Scientist: The target is a LuxR regulatory protein from Cupriavidus pinatubonensis: MYSHLANLEEAFSSFDEAICLVGPTGAVMRVSPLAREIFAGPMFAERHGTIWHADPPMRAMLLQSVAMTCQTGVRQSMTIPAETGVTVTVDMVVGGPSLRVAGERCVLMRMQRRNSGDTQPDPDHLAAVFRITPAEARVLAALVTGQTAAAYAASAGVSVNTVRKQIAMLMAKMQCNRQSELVRKAILGQG

The starting design is a 64-residue minibinder: MSKLFIEFLSLQDYLDEREKITEKDYERLAELAKKALNDPDISPVEAKIIREQLKNFEERVKRQ

Computed backbone of the complex, before any changes:
């Protein structure tokens, strides 16, 4: 009598958190009610039984993080854009032996929605992670929230040319050829 | 991360925009998957994902 899958379904339906069970290649096995709400969004979702993201490089990194969690047993964490002005923080841990499906480890994925437009990444954290100056970190944090160079310059009371110079330094230090790549690396590095 | 793996994911999304996916769509995706699996930059994880995603796509085509 194999009732552990029915017990998992009951447990997941009672969770007061956005949590789901995901196989090593991204197959979604179980979802809590709040996780189902997150997956109803436009950019970060479940499609055709698998975790999905509208940005293919982000989807690739998400899938790789799931697989790494299964392979190594080391927890993974990342923050991903879910819609305009909203991010999701994703924490991944390998499930215990009772959570294996077809003999393969699965990932418990806990998700938390946040309004990114109301909250900047911490510039001190960015400075430490990417080994950039405090001024460069403040520019990077602003770019992550979607500000243009001109908008940040106006709000900070500095010239646009000063901000553009700092963006060039950021691109050199972080080995990016485009500003969009800079933003992507900053988002992925927040953990 | 393999550039061809990202192209595989992109082609999947493009094909999924259609009302109906066809055997020709599967063949196109399988062709890209074959190229990606032969890419020197492909990781074992990326290869496993490509194989499973292609199988899932094939099953969806058969179900229509």
């Amino acid at each position: 009598m194999y009732s552990h899958l029915a017990n998992l379904e009951e447990a997941f339906s009672s969770f007061d958190e956005a949590i789901c069970l995901v196989g090593p290649t991204g197959a979604v096995m179980r979802v809590s009610p709040l996780a189902r709400e997150i997956f109803a969004g436009p950019m970060f979702a479940e499609r055709h039984g698998t975790i999905w993201h509208a940005d293919p490089p982000m989807r690739a990194m998400l899938l790789q993080s799931v697989a790494m969690t299964c392979q190594t047993g080391v927890r993974q964490s990342m923050t991903i854009p879910a819609e305009t002005g909203v991010t999701v923080t994703v924490d991944m841990v390998v499930g215990g032996p009772s959570l294996r499906v077809a003999g393969e480890r699965c990932v418990l994925m806990r998700m938390q929605r946040r309004n990114s437009g109301d909250t900047q990444p911490d510039p001190d954290h960015l400075a430490a992670v990417f080994r950039i100056t405090p001024a460069e970190a403040r520019v990077l944090a602003a770019l992550v929230t979607g500000q243009t160079a001109a908008a940040y310059a106006a709000s900070a009371g500095v010239s646009v040319n000063t901000v553009r110079k700092q963006i060039a330094m950021l691109m050199a230090k972080m080995q990016c050829n485009r500003q969009s790549e800079l933003v992507r690396k900053a988002i992925l590095g927040q953990g | 991360m393999s550039k061809l793996f990202i192209e595989f994911l992109s082609l999947q999304d493009y094909l999924d925009e259609r009302e109906k996916i066809t055997e020709k769509d599967y063949e196109r995706l399988a062709e890209l998957a074959k190229k990606a699996l032969n890419d020197p930059d492909i990781s074992p994880v990326e290869a496993k994902i490509i194989r499973e995603q292609l199988k899932n796509f094939e099953e969806r085509v058969k179900r229509q």

How does it sit?

Colleague: It binds in the model mainly through its first and third helices. At the first helix, binder Met1, Phe5, Ile6 and Leu9 cover a target helix from Pro56 to Gln64, while binder Asp13 and Asp16 reach target Trp52, Arg59 and His48. The third helix lies across target Thr25, Leu63 and Ala67. All structures and binding effects here are computed, with no experimental test.

Scientist: The first candidate has histidine in place of Met1, glutamate in place of Leu9 and histidine in place of Val45. What do the originals touch?

Colleague: Met1 rests on target Ala60, Met61 and Gln64, Leu9 on Arg59 and Ala60, and Val45 on Ala67. The candidate ranks lower and has no reliable pose, so the starting design remains the parent. Polar groups probably suit these largely nonpolar contacts poorly, though no single change can be blamed.

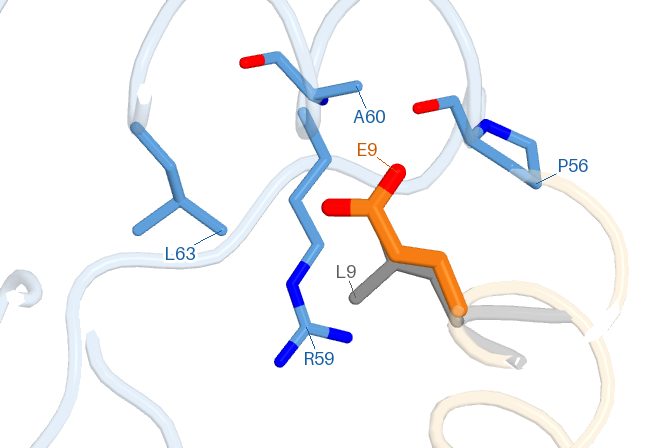
Glutamate in place of Leu9, overlaid on the parent's pose, with the old side chain gray, the new one orange and target Pro56, Arg59, Ala60 and Leu63 blue. Each close-up shows one of several predicted models, with close polar atoms joined by dashes; the text goes by what most predictions agree on, which may be fewer bonds.

Scientist: What about alanine in place of both Ser10 and Glu46?

Colleague: Ser10 grazes target Pro56, and Glu46 hydrogen-bonds to target Gln64. Predicted binding is improved, making this the parent. Ala10 packs against Pro56, Ala46 has no lasting contact, and binder Asp16 loses its hydrogen bond to target His48. A methyl group may suit the proline ring, but the two effects can't be separated.

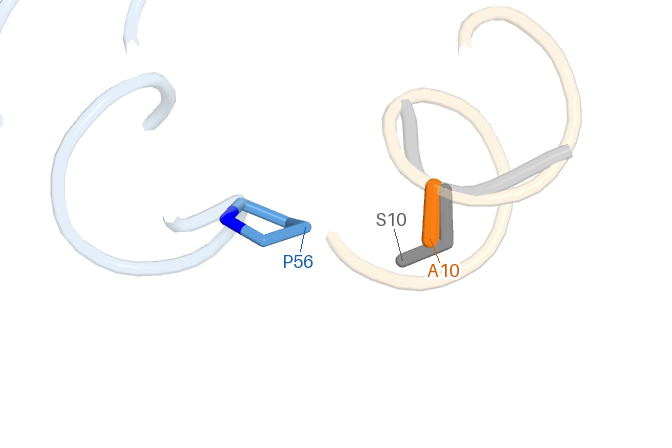
Alanine in place of Ser10, beside target Pro56.

Scientist: And aspartate in place of Glu52?

Colleague: Glu52 leans on target Thr25 and hydrogen-bonds to it. Aspartate scores above the parent and is carried forward. The contacts stay the same, so they don't explain the gain; perhaps the shorter chain gives up less freedom in making them.

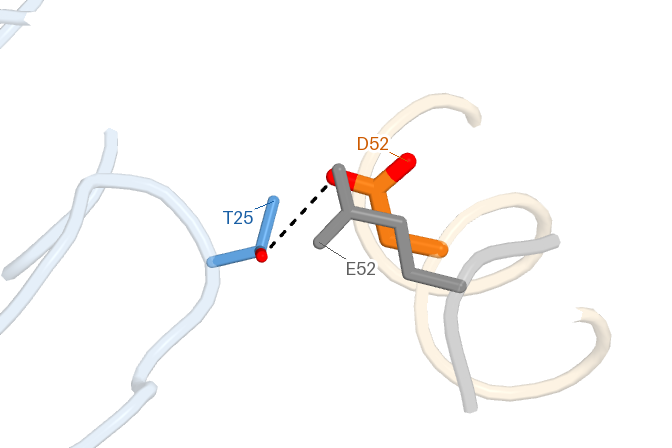
Aspartate in place of Glu52, beside target Thr25.

Scientist: How does isoleucine in place of Leu9 fare?

Colleague: In the parent, Leu9 nestles against target Arg59, Ala60 and Leu63. The change is expected to hurt badly, and the pose becomes uncertain. Both residues are nonpolar and equal in size, so shape probably matters: isoleucine branches closer to the backbone.

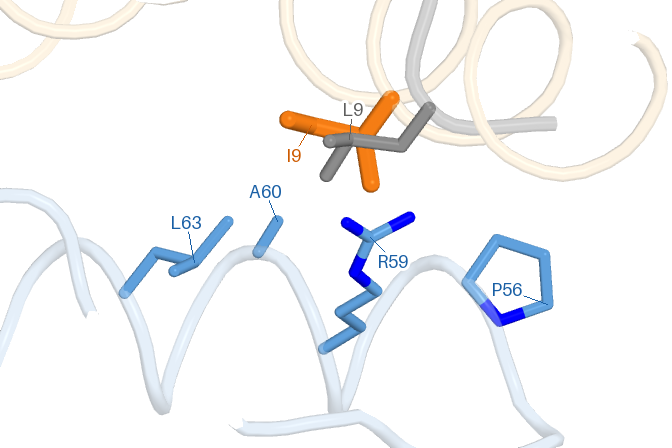
Isoleucine in place of Leu9, with target Pro56, Arg59, Ala60 and Leu63.

Scientist: Suppose we have valine in place of Asp13 and serine in place of Asp16.

Colleague: Asp13 hydrogen-bonds to target Trp52 and forms a salt bridge with Arg59, while Asp16 rests on target His48. This candidate ranks far lower, with no dependable placement. Valine can make neither of Asp13's bonds, a plausible cause, although serine may contribute.

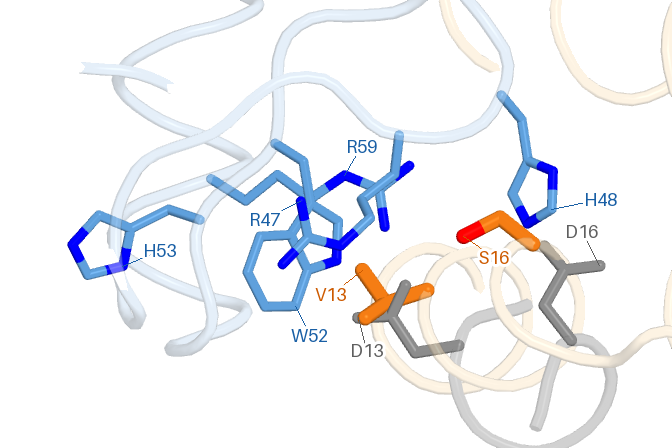
Valine in place of Asp13 and serine in place of Asp16, overlaid on the parent's pose near target His48, Trp52 and Arg59.

Scientist: Next is leucine in place of Ile42, methionine in place of Lys48 and histidine in place of Gln53.

Colleague: Ile42, in a loop, has no regular target contact. Lys48 lies against target Thr25, and Gln53 hydrogen-bonds to target Arg59. The candidate is predicted to bind better, and all three changes are kept.

Leu42 still makes no consistent contact. Met48 covers target Pro24 as well as Thr25, and His53 hydrogen-bonds to Thr25's backbone and packs against Leu63. Target Arg59 loses its bond to binder Gln12 but gains one to Leu9's backbone, along with packing from Asp13. A snugger fit around these residues may be the reason, but the credit belongs to the set.

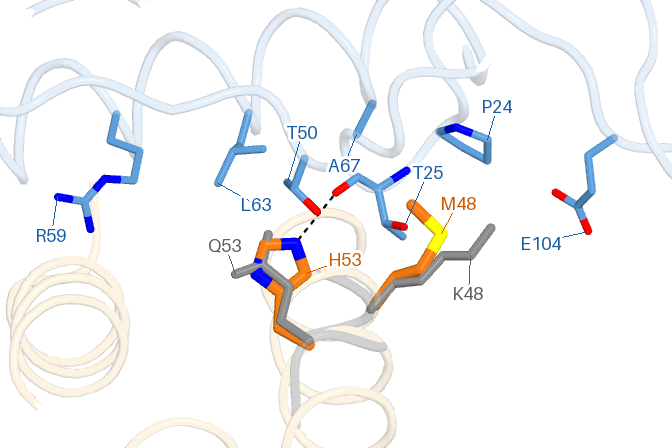
Histidine in place of Gln53 and methionine in place of Lys48, with target residues including Pro24, Thr25, Arg59 and Leu63.

Scientist: What does glutamate in place of Asp16 do?

Colleague: Asp16 sits against target His48. Predicted binding is reduced, so aspartate stays. Glutamate touches the same histidine, and its extra length may add flexibility without any new interaction.

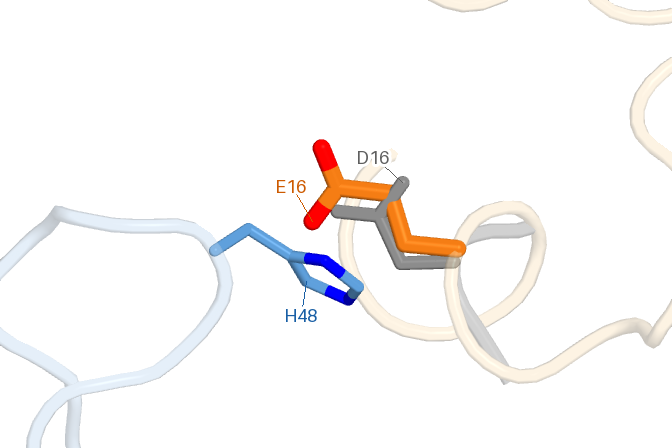
Glutamate in place of Asp16, beside target His48.

Scientist: Take phenylalanine in place of Leu9, tryptophan in place of Ala10 and arginine in place of His53.

Colleague: Leu9 contacts target Arg59, Ala60 and Leu63, Ala10 meets Pro56, and binder His53 links Thr25 and Leu63. The combination scores far below the parent, and no convincing pose emerges. All three replacements are larger, so crowding is plausible, though its source is unclear.

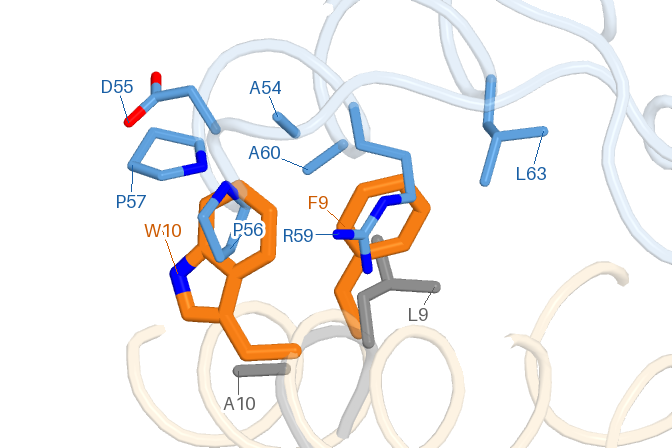
Phenylalanine in place of Leu9 and tryptophan in place of Ala10, overlaid on the parent's pose near target Pro56, Arg59, Ala60 and Leu63.

Scientist: And leucine in place of Asp13, alone?

Colleague: Asp13 both packs against and bonds to target Trp52 and Arg59. Leucine is predicted to bind much worse, leaving the pose unsettled. It has a similar branched shape but no carboxylate, which suggests that packing cannot substitute for the polar bonds.

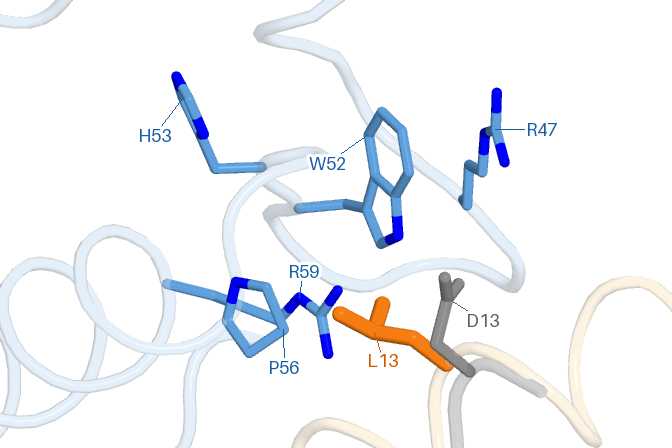
Leucine in place of Asp13, overlaid on the parent's pose near target Trp52 and Arg59.

Scientist: What about methionine in place of Leu9 with glycine in place of Asp13?

Colleague: These neighbors on the first helix both hold target Arg59. Predicted binding is sharply reduced, without a trustworthy pose. Glycine removes the salt bridge and tends to loosen helices, which could be enough, so this says little about methionine.

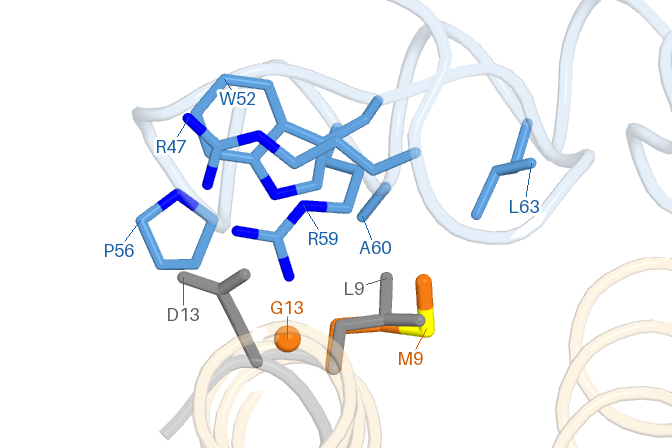
Methionine in place of Leu9 and glycine in place of Asp13, overlaid on the parent's pose near target Trp52, Arg59, Ala60 and Leu63.

Scientist: How about glutamine in place of Asp16?

Colleague: The aspartate's partner is still target His48. Glutamine ranks far lower, and the binder can't be placed with confidence. It resembles glutamate without the charge, but the contacts don't explain so large a drop.

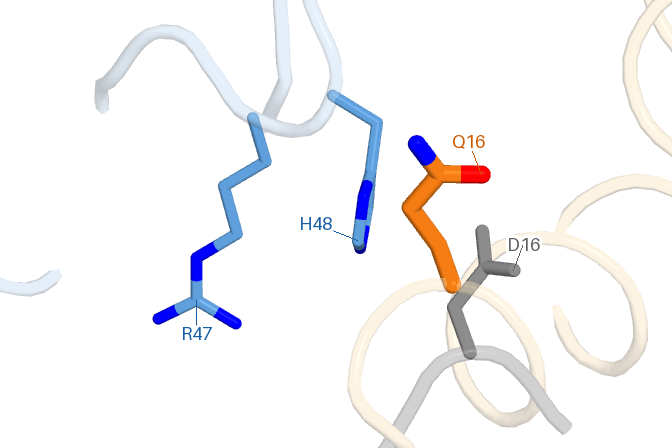
Glutamine in place of Asp16, overlaid on the parent's pose near target Arg47 and His48.

Scientist: And tyrosine in place of Asp13?

Colleague: That exchanges the acid contacting target Trp52 and Arg59 for an aromatic ring. It is expected to hurt greatly, and the pose is unreliable. A ring can stack with tryptophan or arginine, but here that apparently can't make up for a compact carboxylate.

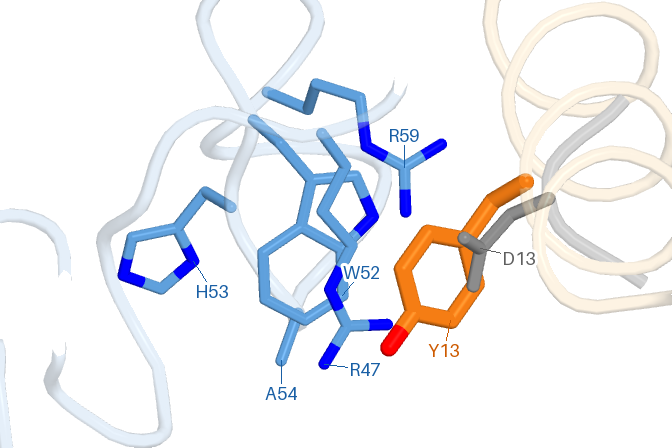
Tyrosine in place of Asp13, overlaid on the parent's pose near target Trp52 and Arg59.

Scientist: On the third helix, what does methionine in place of Ile49 do?

Colleague: Ile49 fits among target Thr25, Leu63 and Gln64. Methionine scores far below it, with no well-defined pose. A long, flexible chain may fill that space less well than a branched one.

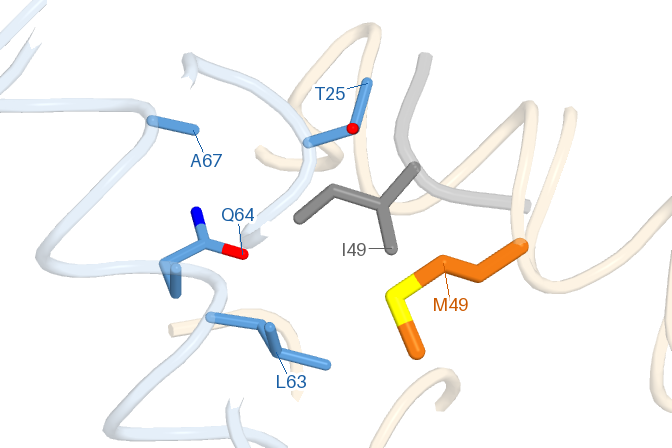
Methionine in place of Ile49, with target Thr25, Leu63, Gln64 and Ala67.

Scientist: Then arginine in place of Phe5, threonine in place of Ser43 and valine in place of Ile49?

Colleague: Phe5 covers target Ala60, Ser43 brushes Gln64, and Ile49 sits as before. The candidate is predicted to bind far worse, and its placement is doubtful. Arginine brings charge to a nonpolar contact and valine may leave a gap, but none of the changes is isolated.

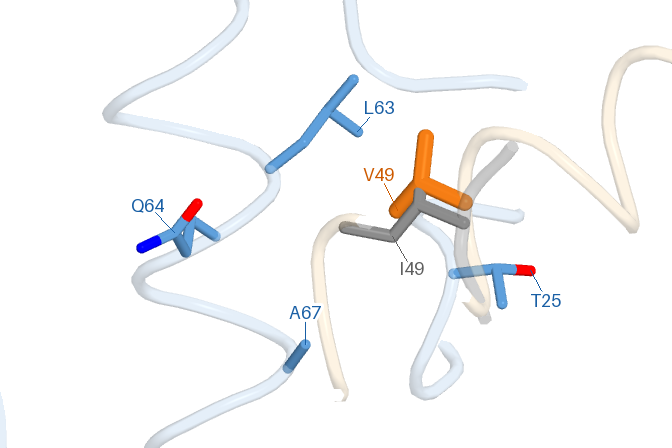
Valine in place of Ile49, overlaid on the parent's pose near target Thr25, Leu63, Gln64 and Ala67.

Scientist: What happens with asparagine in place of Asp13?

Colleague: The residue facing target Trp52 and Arg59 keeps nearly the same shape but becomes neutral. Predicted binding is greatly reduced, with no secure pose. Since asparagine can still hydrogen-bond, this is the clearest sign that the negative charge matters.

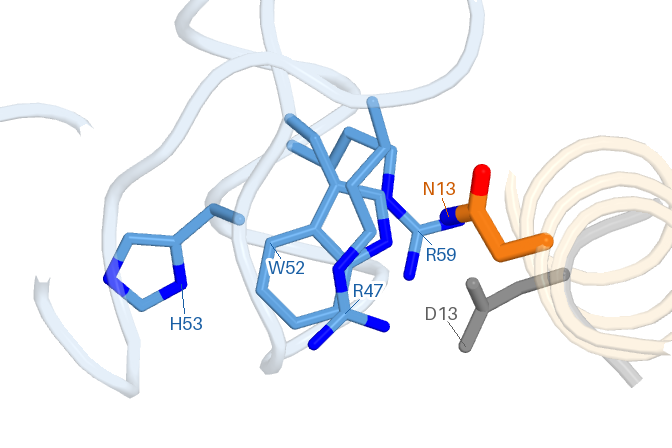
Asparagine in place of Asp13, overlaid on the parent's pose near target Trp52 and Arg59.

Scientist: Consider aspartate in place of Ala10, lysine in place of Asp13 and threonine in place of Asp16.

Colleague: The originals meet target Pro56, the Trp52 and Arg59 pair, and His48, respectively. This ranks far lower and yields no credible pose. Lysine probably repels Arg59, and aspartate may sit poorly against proline, but their shares are unknown.

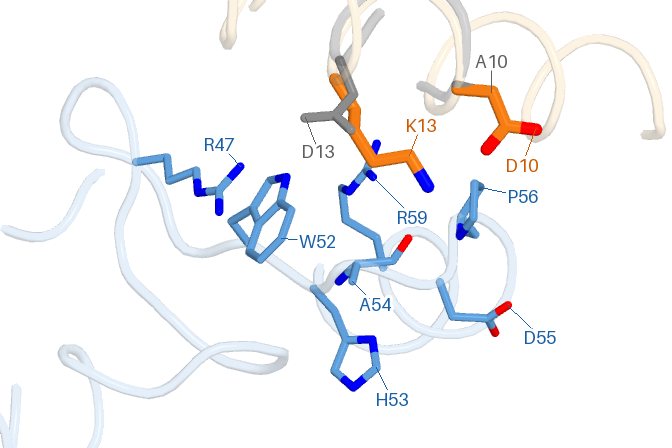
Lysine in place of Asp13 and aspartate in place of Ala10, overlaid on the parent's pose near target Trp52, Pro56 and Arg59.

Scientist: And tyrosine in place of Asp16?

Colleague: Asp16 again offers only packing against target His48. Tyrosine is expected to help, and this candidate becomes the parent. Tyr16 packs on His48, and binder Arg60 regains the hydrogen bond to that histidine it had at the start. A broad, rigid ring may support the histidine better than flexible glutamate or glutamine.

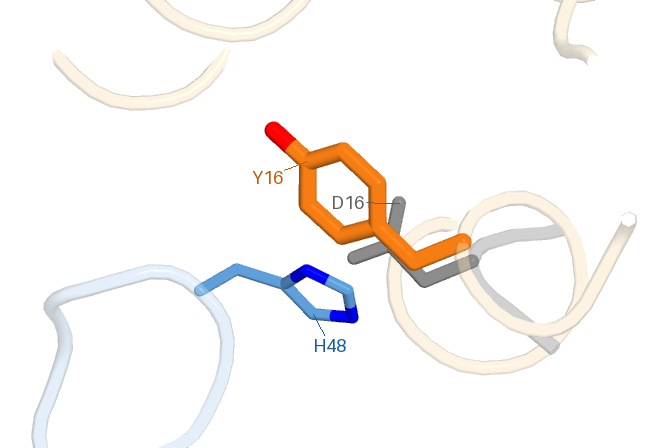
Tyrosine in place of Asp16, beside target His48.

Scientist: What about glutamate in place of Lys62?

Colleague: Lys62, on the third helix, has no sustained contact with the target. The candidate scores below the parent, so lysine stays. Glutamate makes no steady contact either, leaving the loss unexplained by the interface.

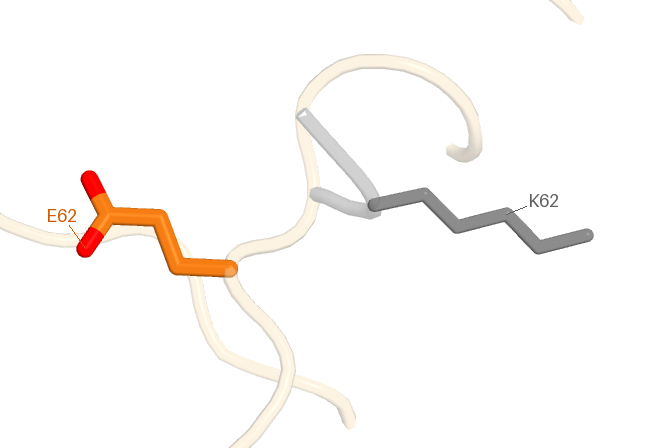
Glutamate in place of Lys62, with the parent overlaid on the new pose and no target residue near enough to draw.

Scientist: Which design is best overall?

Colleague: The one that adds Tyr16 to Ala10, Leu42, Ala46, Met48, Asp52 and His53. It ranks far above the start, and its modeled interface is confident. Its sequence is: MSKLFIEFLALQDYLYEREKITEKDYERLAELAKKALNDPDLSPVAAMIIRDHLKNFEERVKRQ

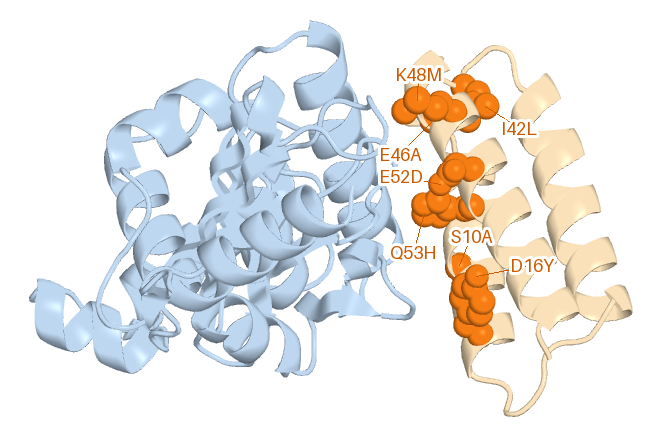
The final complex, with the target pale blue, the binder pale orange and side chains that differ from the start as orange spheres.

Scientist: So what does this target want from a binder?

Colleague: The predictions favor aspartate at binder position 13, engaging target Trp52 and Arg59, and closely fitted nonpolar residues around target Leu63: leucine at 9 and isoleucine at 49. Binder Met1, Phe5, Ile6, Ala10 and Val45 extend that packing along the target helix, though none is changed alone.

At the edges, they favor tyrosine at 16 against target His48, which binder Arg60 also holds, and aspartate at 52 bonding to target Thr25. Binder Met48 and His53 surround that threonine, with support only as part of a combined change.

They argue against removing the charge at 13, against isoleucine at 9 or methionine at 49, and against glutamate or glutamine at 16. Less certainly, they discourage adding charge or bulk where the binder already packs against the target helix.